Side-chain changes in a minibinder against a bacterial RepL domain protein

The target was a bacterial protein containing a plasmid replication protein RepL domain. Its site was mostly helical, with a hydrophobic surface bordered by polar and charged side chains, plus a little strand and loop. The binder was a helical miniprotein of 73 residues. All structures and outcomes here were computed, and no affinity measurement backs them.

Target sequence: MKRLTKTAVSDKIEANKDKIYRISDPIQLAEIFFPAKNAHQKRAAFLAILFEIKNAKDQKLDTTDHISKEYVLGQSSVTKARIKMSRIGLIRKRNGYWIFSSVFGKTLKNLITKIDAYQMPAQTDQEKKRERFYIEMAKNMN

Starting binder: DEEEEELVEVLVNILDDDEDLVAIIYVALRFLKNKYFPDATDEELRELAREFMPEYRRELRSIVAAARRRRRQ

Computed backbone of the complex, before any changes:
Amino acid sequence: MKRLTKTAVSDKIEANKDKIYRISDPIQLAEIFFPAKNAHQKRAAFLAILFEIKNAKDQKLDTTDHISKEYVLGQSSVTKARIKMSRIGLIRKRNGYWIFSSVFGKTLKNLITKIDAYQMPAQTDQEKKRERFYIEMAKNMN
Amino acid sequence: DEEEEELVEVLVNILDDDEDLVAIIYVALRFLKNKYFPDATDEELRELAREFMPEYRRELRSIVAAARRRRRQ
């Protein structure tokens, strides 16, 4: 396993910026949030809702009621996908319209930053002491 | 601020559902896979996501608490 320094990680992040945000395929996102083998309709509904909002005028979709019939999907699957997408901050109903929300992206960016920090080697003696302290805390928890 | 209120609502929703919390951590690890975990399998990334849950749960609770304090002022 290669050891990475904070500077080396920072340089690799800048050089690979487009690769860091390469969940460019919304199918993968749908599979992550609806992983059950038999959830294919919920995954399709996820994509249909996402594309309907994306392609709506001003990206404001006034209803999802047509999606079940237009895409030949169970209404329960459409409803459950919409609820999940709203719960995690991908979409929101605002002023009568379904729109994209920035909250999912902000939550994800915050988390990526935290995970990056956990993978960077400790740079100072104080950081190393803090890591050792966390290990001792974990050992003493039931 | 409407955006801050929405953020708090979403974070509370995620805190209430461990499957969503694990899923969001796993998404973040997928973004980082090619740089830090190139040989990790999807199952290894999912297990790592579970290992991060306690730390990120605390982080999200802190963000929610701070936002609620600001609203009371």

Each mutant was made from the best design so far, the current lead, and compared with it. Changes always refer to the binder.

1. In the presence of p.Glu6Leu + p.Asp17Asn + p.Leu29Ile, predicted binding was greatly diminished, and no reliable complex emerged. Binder Glu6, in helix 1, had lain against target Arg92 and Val103 and hydrogen-bonded to Ser101, which a leucine side chain cannot do. In the binder's loop, Asp17 had only grazed target Arg87, while Leu29 in helix 2 had rested on target Ile115. The damage could not be assigned to one change.

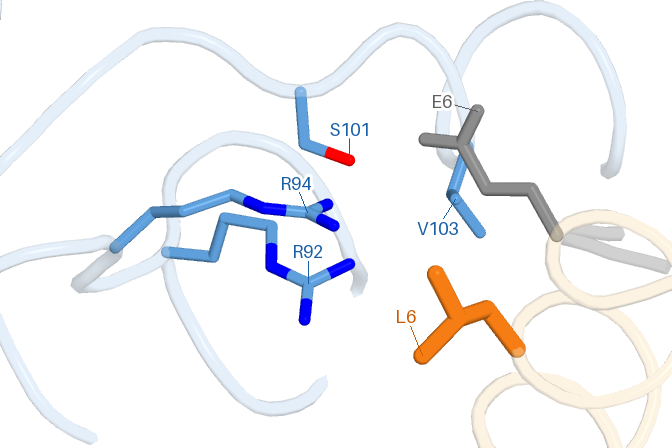
The p.Glu6Leu change near target Arg92, Ser101 and Val103, with the old side chain gray, the new one orange and target residues blue. In every panel, a dashed line is a polar contact in that particular model; the discussion ignores those that don't recur across predictions.

2. With p.Ala23Val + p.Tyr26Ile in place, the target was predicted to be engaged far worse, again without a trustworthy arrangement. In binder helix 2, Ala23 had sat against target Phe33 and Tyr26 against target Ile32. Both replacements branch close to the backbone, which may have been awkward in a closely packed helix.

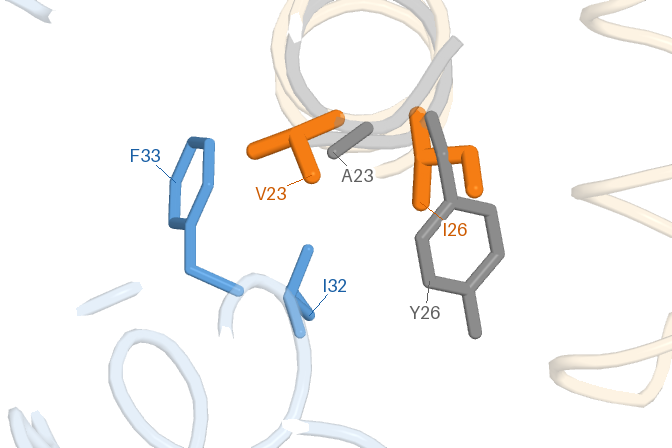
The p.Ala23Val + p.Tyr26Ile mutant laid onto the earlier pose, beside target Ile32 and Phe33.

3. The p.Glu6Asn + p.Glu55Leu + p.Ile63Leu mutant's predicted grip was looser than before. Asn6 kept the glutamate's contacts with target Arg92, Ser101 and Val103, though without its charge. In binder helix 3, Leu55 and Leu63 turned glancing contacts into packing on target Tyr118 and Asn110, respectively, while binder Phe52 lost Tyr118. The contacts did not readily explain the decline, but removing an acid beside an arginine may have contributed.

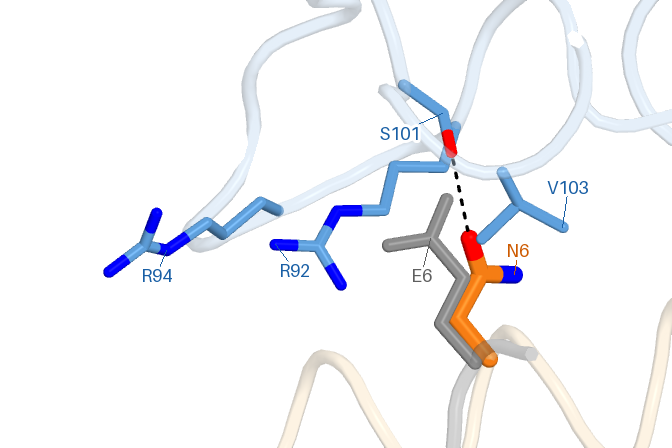
The p.Glu6Asn change with target Arg92, Arg94, Ser101 and Val103.

4. The modelled interface after p.Glu3Asp + p.Glu6Lys + p.Asp20Gln was plausibly far less stable, and the binder could not be placed with confidence. Binder Glu3 had bonded to target Ser102 and Lys106, and binder Asp20 had formed a salt bridge with target Lys84. The changes shortened one acid, neutralized another and put a positive charge near target Arg92, any of which could have hurt on this basic surface.

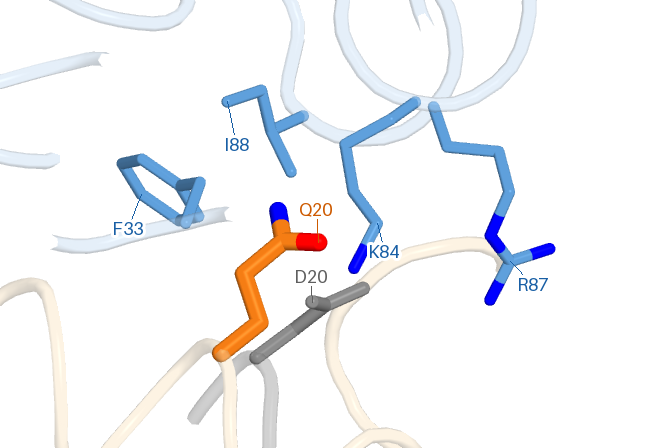
The p.Asp20Gln change, with the mutant laid onto the earlier pose, near target Phe33, Lys84, Arg87 and Ile88.

5. If p.Glu55Phe + p.Tyr56Phe was introduced, binding was expected to stay about the same. Binder Phe56 kept the tyrosine's contact with target Leu111 and added Lys114 and Ile115. Binder Phe55 only brushed target Tyr118, as the glutamate had, and binder Phe52 lost its packing there. The hydroxyl at position 56 therefore seemed dispensable.

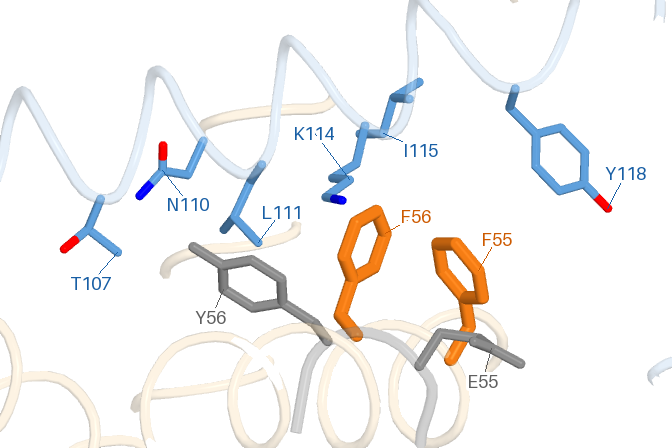
The p.Glu55Phe + p.Tyr56Phe changes with target Leu111, Lys114, Ile115 and Tyr118.

6. Relative to the current lead, still the starting design, p.Glu6Lys + p.Ile25Ala + p.Tyr56Val made a far poorer predicted binder with no dependable pose. Lysine again replaced the acid facing target Arg92. Binder Ile25 had lightly touched target Leu111 and Ile115, and binder Tyr56 had rested on Leu111. Shrinking both could have hollowed out this contact or the binder's own core, so charge was not the only suspect.

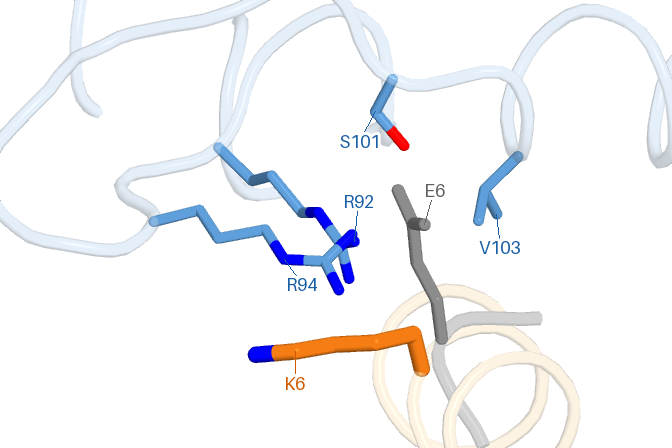
The p.Glu6Lys change with target Arg92, Arg94, Ser101 and Val103.

7. In the presence of p.Ile14Leu + p.Phe37Tyr, predicted binding was greatly enhanced, and this mutant became the current lead. Binder Phe37, in the loop after helix 2, had grazed target Gln119, whereas tyrosine hydrogen-bonded to it. Binder Leu14 skimmed target Thr107 just as isoleucine had. The pose shifted, adding hydrogen bonds from binder Asn13 to target Arg87 and from binder Glu55 to target Tyr118, while some helix 2 packing was lost. The new hydroxyl was an attractive explanation, but neither change was tested alone.

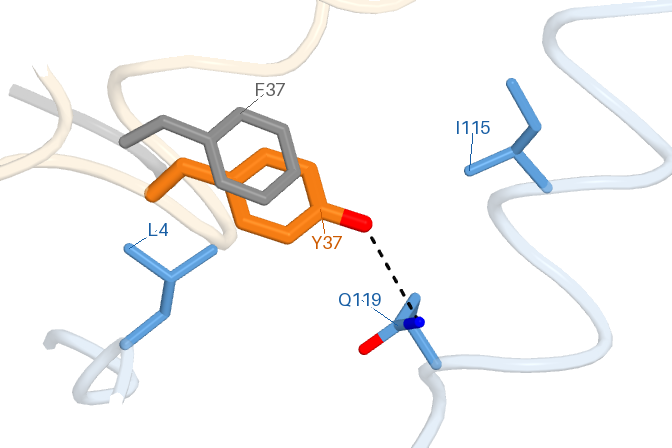
The p.Phe37Tyr change with target Leu4, Ile115 and Gln119.

8. With p.Ala23Val alone in place, the target was predicted to be engaged far worse than by the current lead. Valine still met target Phe33, but the binder shifted, its Asn13 losing a hydrogen bond to target Arg87 and its Asp20 losing packing on target Lys84. Two extra methyl groups apparently did not fit, which could also account for mutant 2.

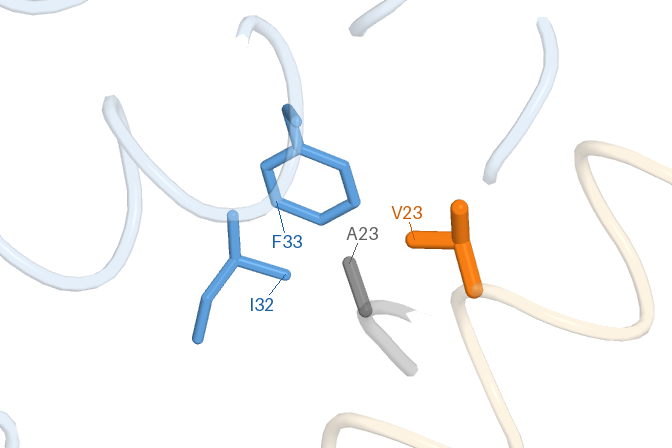
The p.Ala23Val change beside target Ile32 and Phe33.

9. The p.Val27Ile + p.Glu59His + p.Ile63Arg mutant's computed grip was tighter than before, making it the current lead. Binder Ile27 kept valine's contacts with target Ile32 and Leu108 and also reached Tyr21 and Phe33. In binder helix 3, His59 gave up the salt bridge to target Lys114 but still lay against it, and hydrogen-bonded to target Asn110. Binder Arg63 bonded to Asn110 too, where isoleucine had made no lasting contact. Fuller packing, the new polar contacts or the accompanying shift in pose could each have helped.

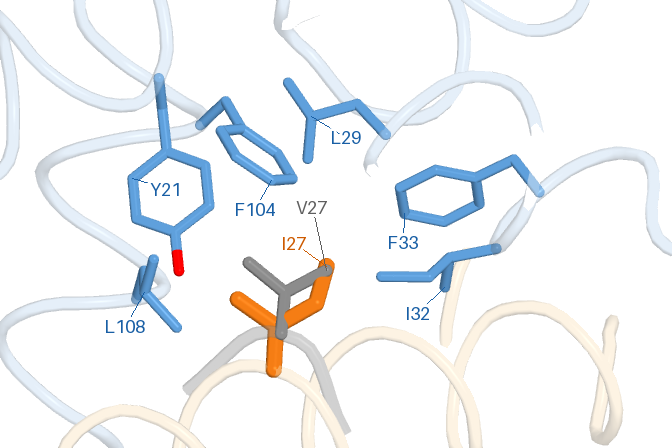
The p.Val27Ile change among target Tyr21, Ile32, Phe33 and Leu108.

10. The modelled interface after p.Tyr56Met was plausibly more stable, and this change was carried into the current lead. Binder Tyr56 had leaned on target Leu111, whereas methionine lay against Lys114 and Ile115. Binder Ile25 also lost its packing on Leu111. Phenylalanine had reached Lys114 and Ile115 in mutant 5 without a net gain, so the benefit may have come from how the flexible chain fitted, although the backgrounds differed.

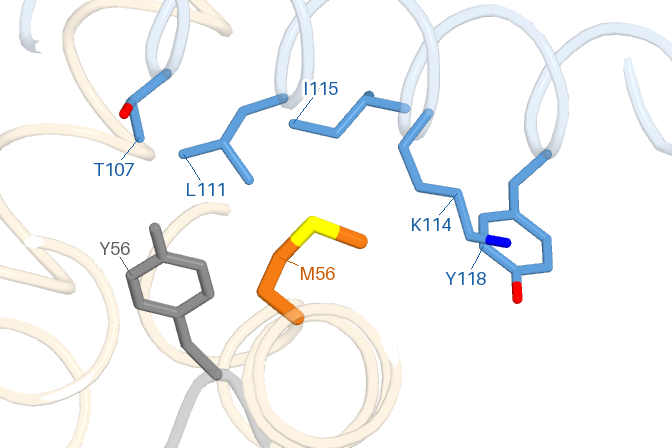
The p.Tyr56Met change with target Leu111, Lys114 and Ile115.

11. If p.Ile24Met + p.Arg30Leu was introduced, binding was expected to remain about level, and the current lead was kept. Binder Met24 retained target Phe104, Thr107 and Leu108, exchanging Leu111 for Phe33. Binder Leu30 lost arginine's hydrogen bond to target Gln28 and only brushed Gln28 and Ile32. Either both changes were tolerated or their effects cancelled.

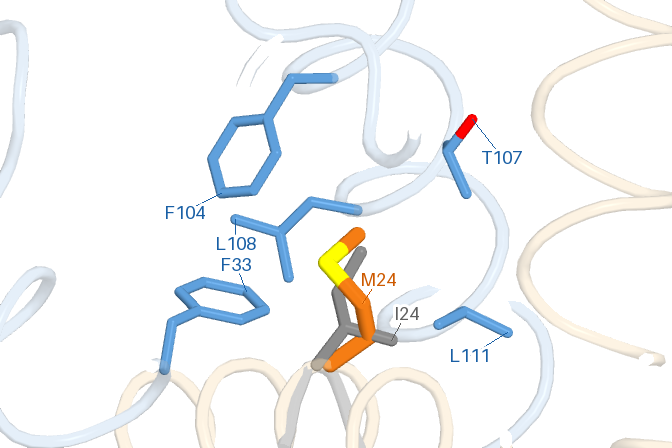
The p.Ile24Met change among target Phe33, Phe104, Thr107, Leu108 and Leu111.

12. Relative to the current lead, p.Leu7Tyr + p.Ala28Met + p.Tyr37Arg made a much poorer predicted binder. Binder Tyr7 extended beyond target Val103 to Lys106, Thr107 and Asn110. Binder Met28 added target Leu108 and Ile115 to alanine's Leu111 and Ile112, while binder Arg37 lost the bond to target Gln119. The pose moved, and binder Leu29 came off target Ile115. The larger side chains may have pushed the helices out of place, though the lost hydrogen bond could also have mattered.

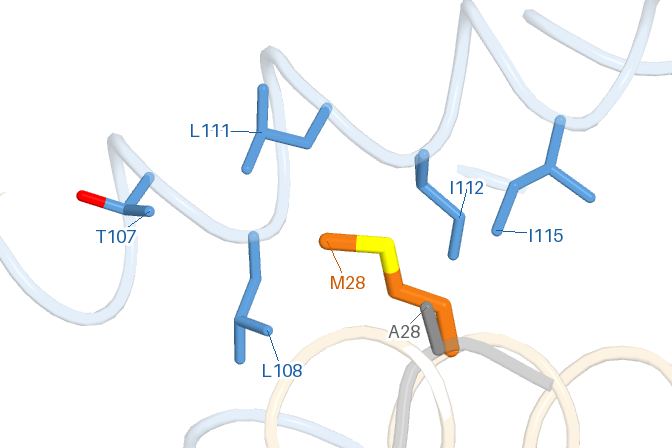
The p.Ala28Met change, with the old binder laid onto the new pose, near target Leu108, Leu111, Ile112 and Ile115.

13. In the presence of p.Pro38Ser + p.Glu55Leu, predicted binding appeared essentially unaffected, and neither change was kept. Binder loop position 38 made no persistent target contact with either residue. Binder Glu55 had by now only skimmed target Lys114, and leucine settled on target Tyr118 with no evident benefit. That made p.Glu55Leu a less likely culprit in mutant 3.

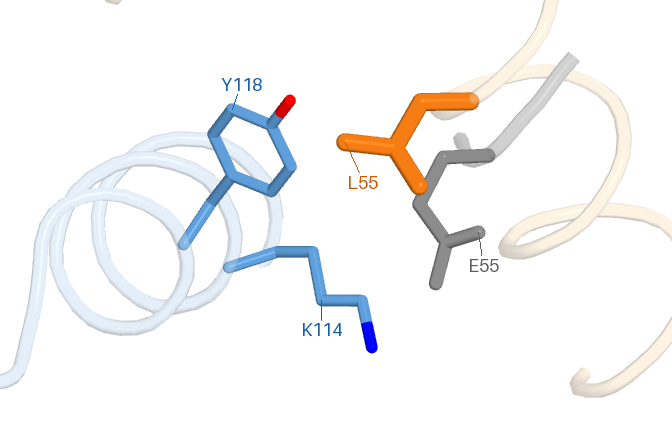
The p.Glu55Leu change with target Lys114 and Tyr118.

14. With p.Leu11Tyr + p.Ile27Trp + p.Ala28Met in place, the target was predicted to be engaged much worse. Binder Tyr11 packed against target Thr107, which leucine had grazed, and bonded to Asn110. Binder Trp27 left target Phe33 and spread toward Arg22, Ile23, Gln28 and Leu29, while binder Met28 made the same contacts as in mutant 12. The pose shifted, pulling binder Ile24 off target Thr107, Leu108 and Leu111. Overfilling the middle of the interface was a reasonable inference.

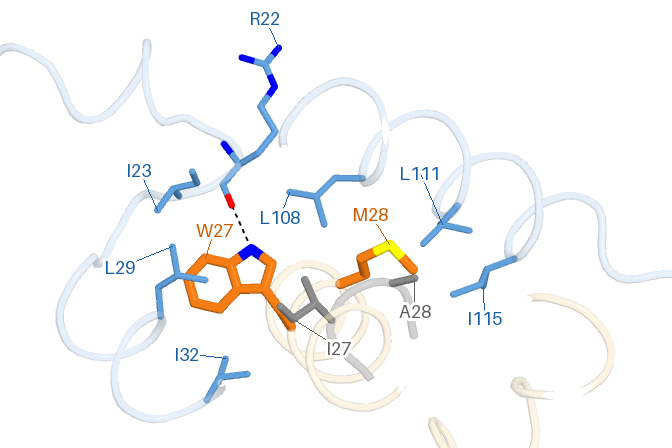
The p.Ile27Trp + p.Ala28Met changes with target Ile23, Leu29, Ile32, Leu108 and Leu111.

15. The p.Glu6Ala + p.Asn13Phe + p.Glu55Asp mutant's predicted grip was looser than the current lead's. Binder Ala6 lost the salt bridge to target Arg92, the hydrogen bond to Ser101 and most of the packing. Binder Phe13 still lay on target Arg87, but without asparagine's hydrogen bonds, including those involving backbone. Binder Asp55 moved onto target Tyr118. The lost polar contacts in helix 1 were the likelier cause.

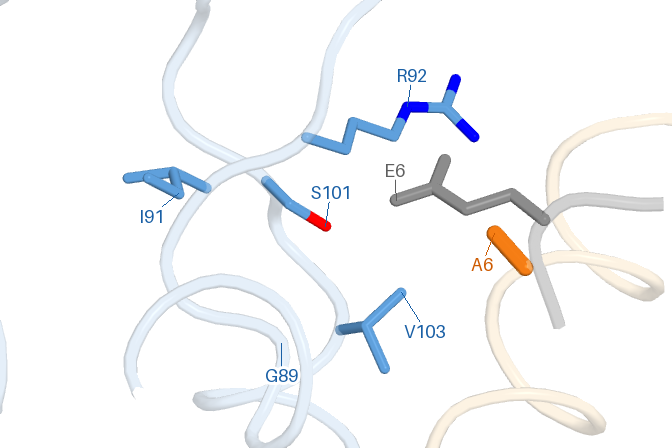
The p.Glu6Ala change with target Arg92, Ser101 and Val103.

16. The modelled interface after p.Glu55Asn was plausibly as stable as before, so the current lead stood. Asparagine brushed target Tyr118 where glutamate had brushed Lys114, suggesting that this edge position contributed little.

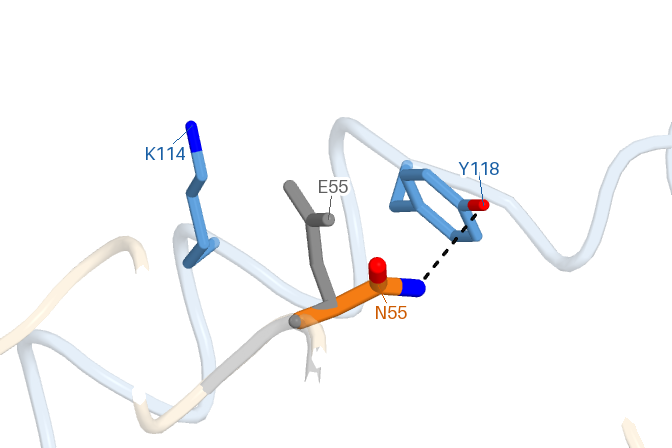
The p.Glu55Asn change with target Lys114 and Tyr118.

The best design overall was mutant 10, carrying p.Ile14Leu + p.Val27Ile + p.Phe37Tyr + p.Tyr56Met + p.Glu59His + p.Ile63Arg. It was predicted to bind far better than the starting design, with a confidently modelled interface.

Final binder: DEEEEELVEVLVNLLDDDEDLVAIIYIALRFLKNKYYPDATDEELRELAREFMPEMRRHLRSRVAAARRRRRQ

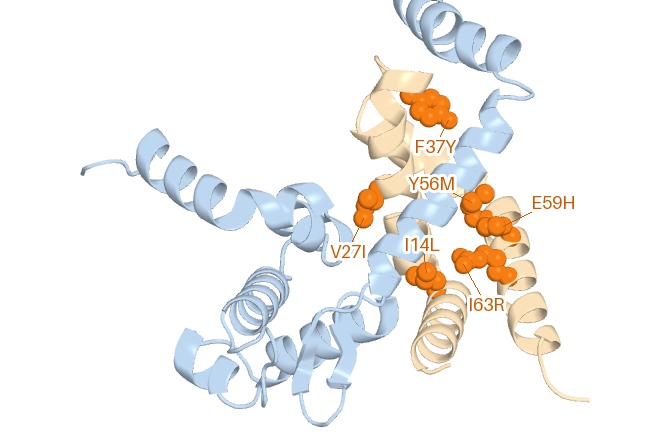
The final complex, with the target pale blue, the binder pale orange and side chains that differ from the start as orange spheres.

The predictions favored a snug hydrophobic helix 2 against target Ile32, Phe33, Leu108, Leu111, Ile112 and Ile115. That meant alanine at binder position 23 and probably 28, medium-sized aliphatic side chains at 24 and 27, and leucines at 29 and 32. Methionine suited binder position 56, beside target Lys114 and Ile115.

Around that core, the favored designs kept acids at binder positions 3, 6 and 20, facing target Lys106, Arg92 and Lys84, and asparagine at 13 for target Arg87. They added Tyr37 to hydrogen-bond to target Gln119, and His59 and Arg63 for target Asn110. Binder position 55 was permissive.

The clearest thing to avoid was valine at binder position 23. Bulk at 28, tryptophan at 27 and replacement of Glu6 also accompanied poorer predictions, though always alongside other changes. Extra contacts alone did not ensure better predicted binding, especially when larger side chains displaced the existing fit.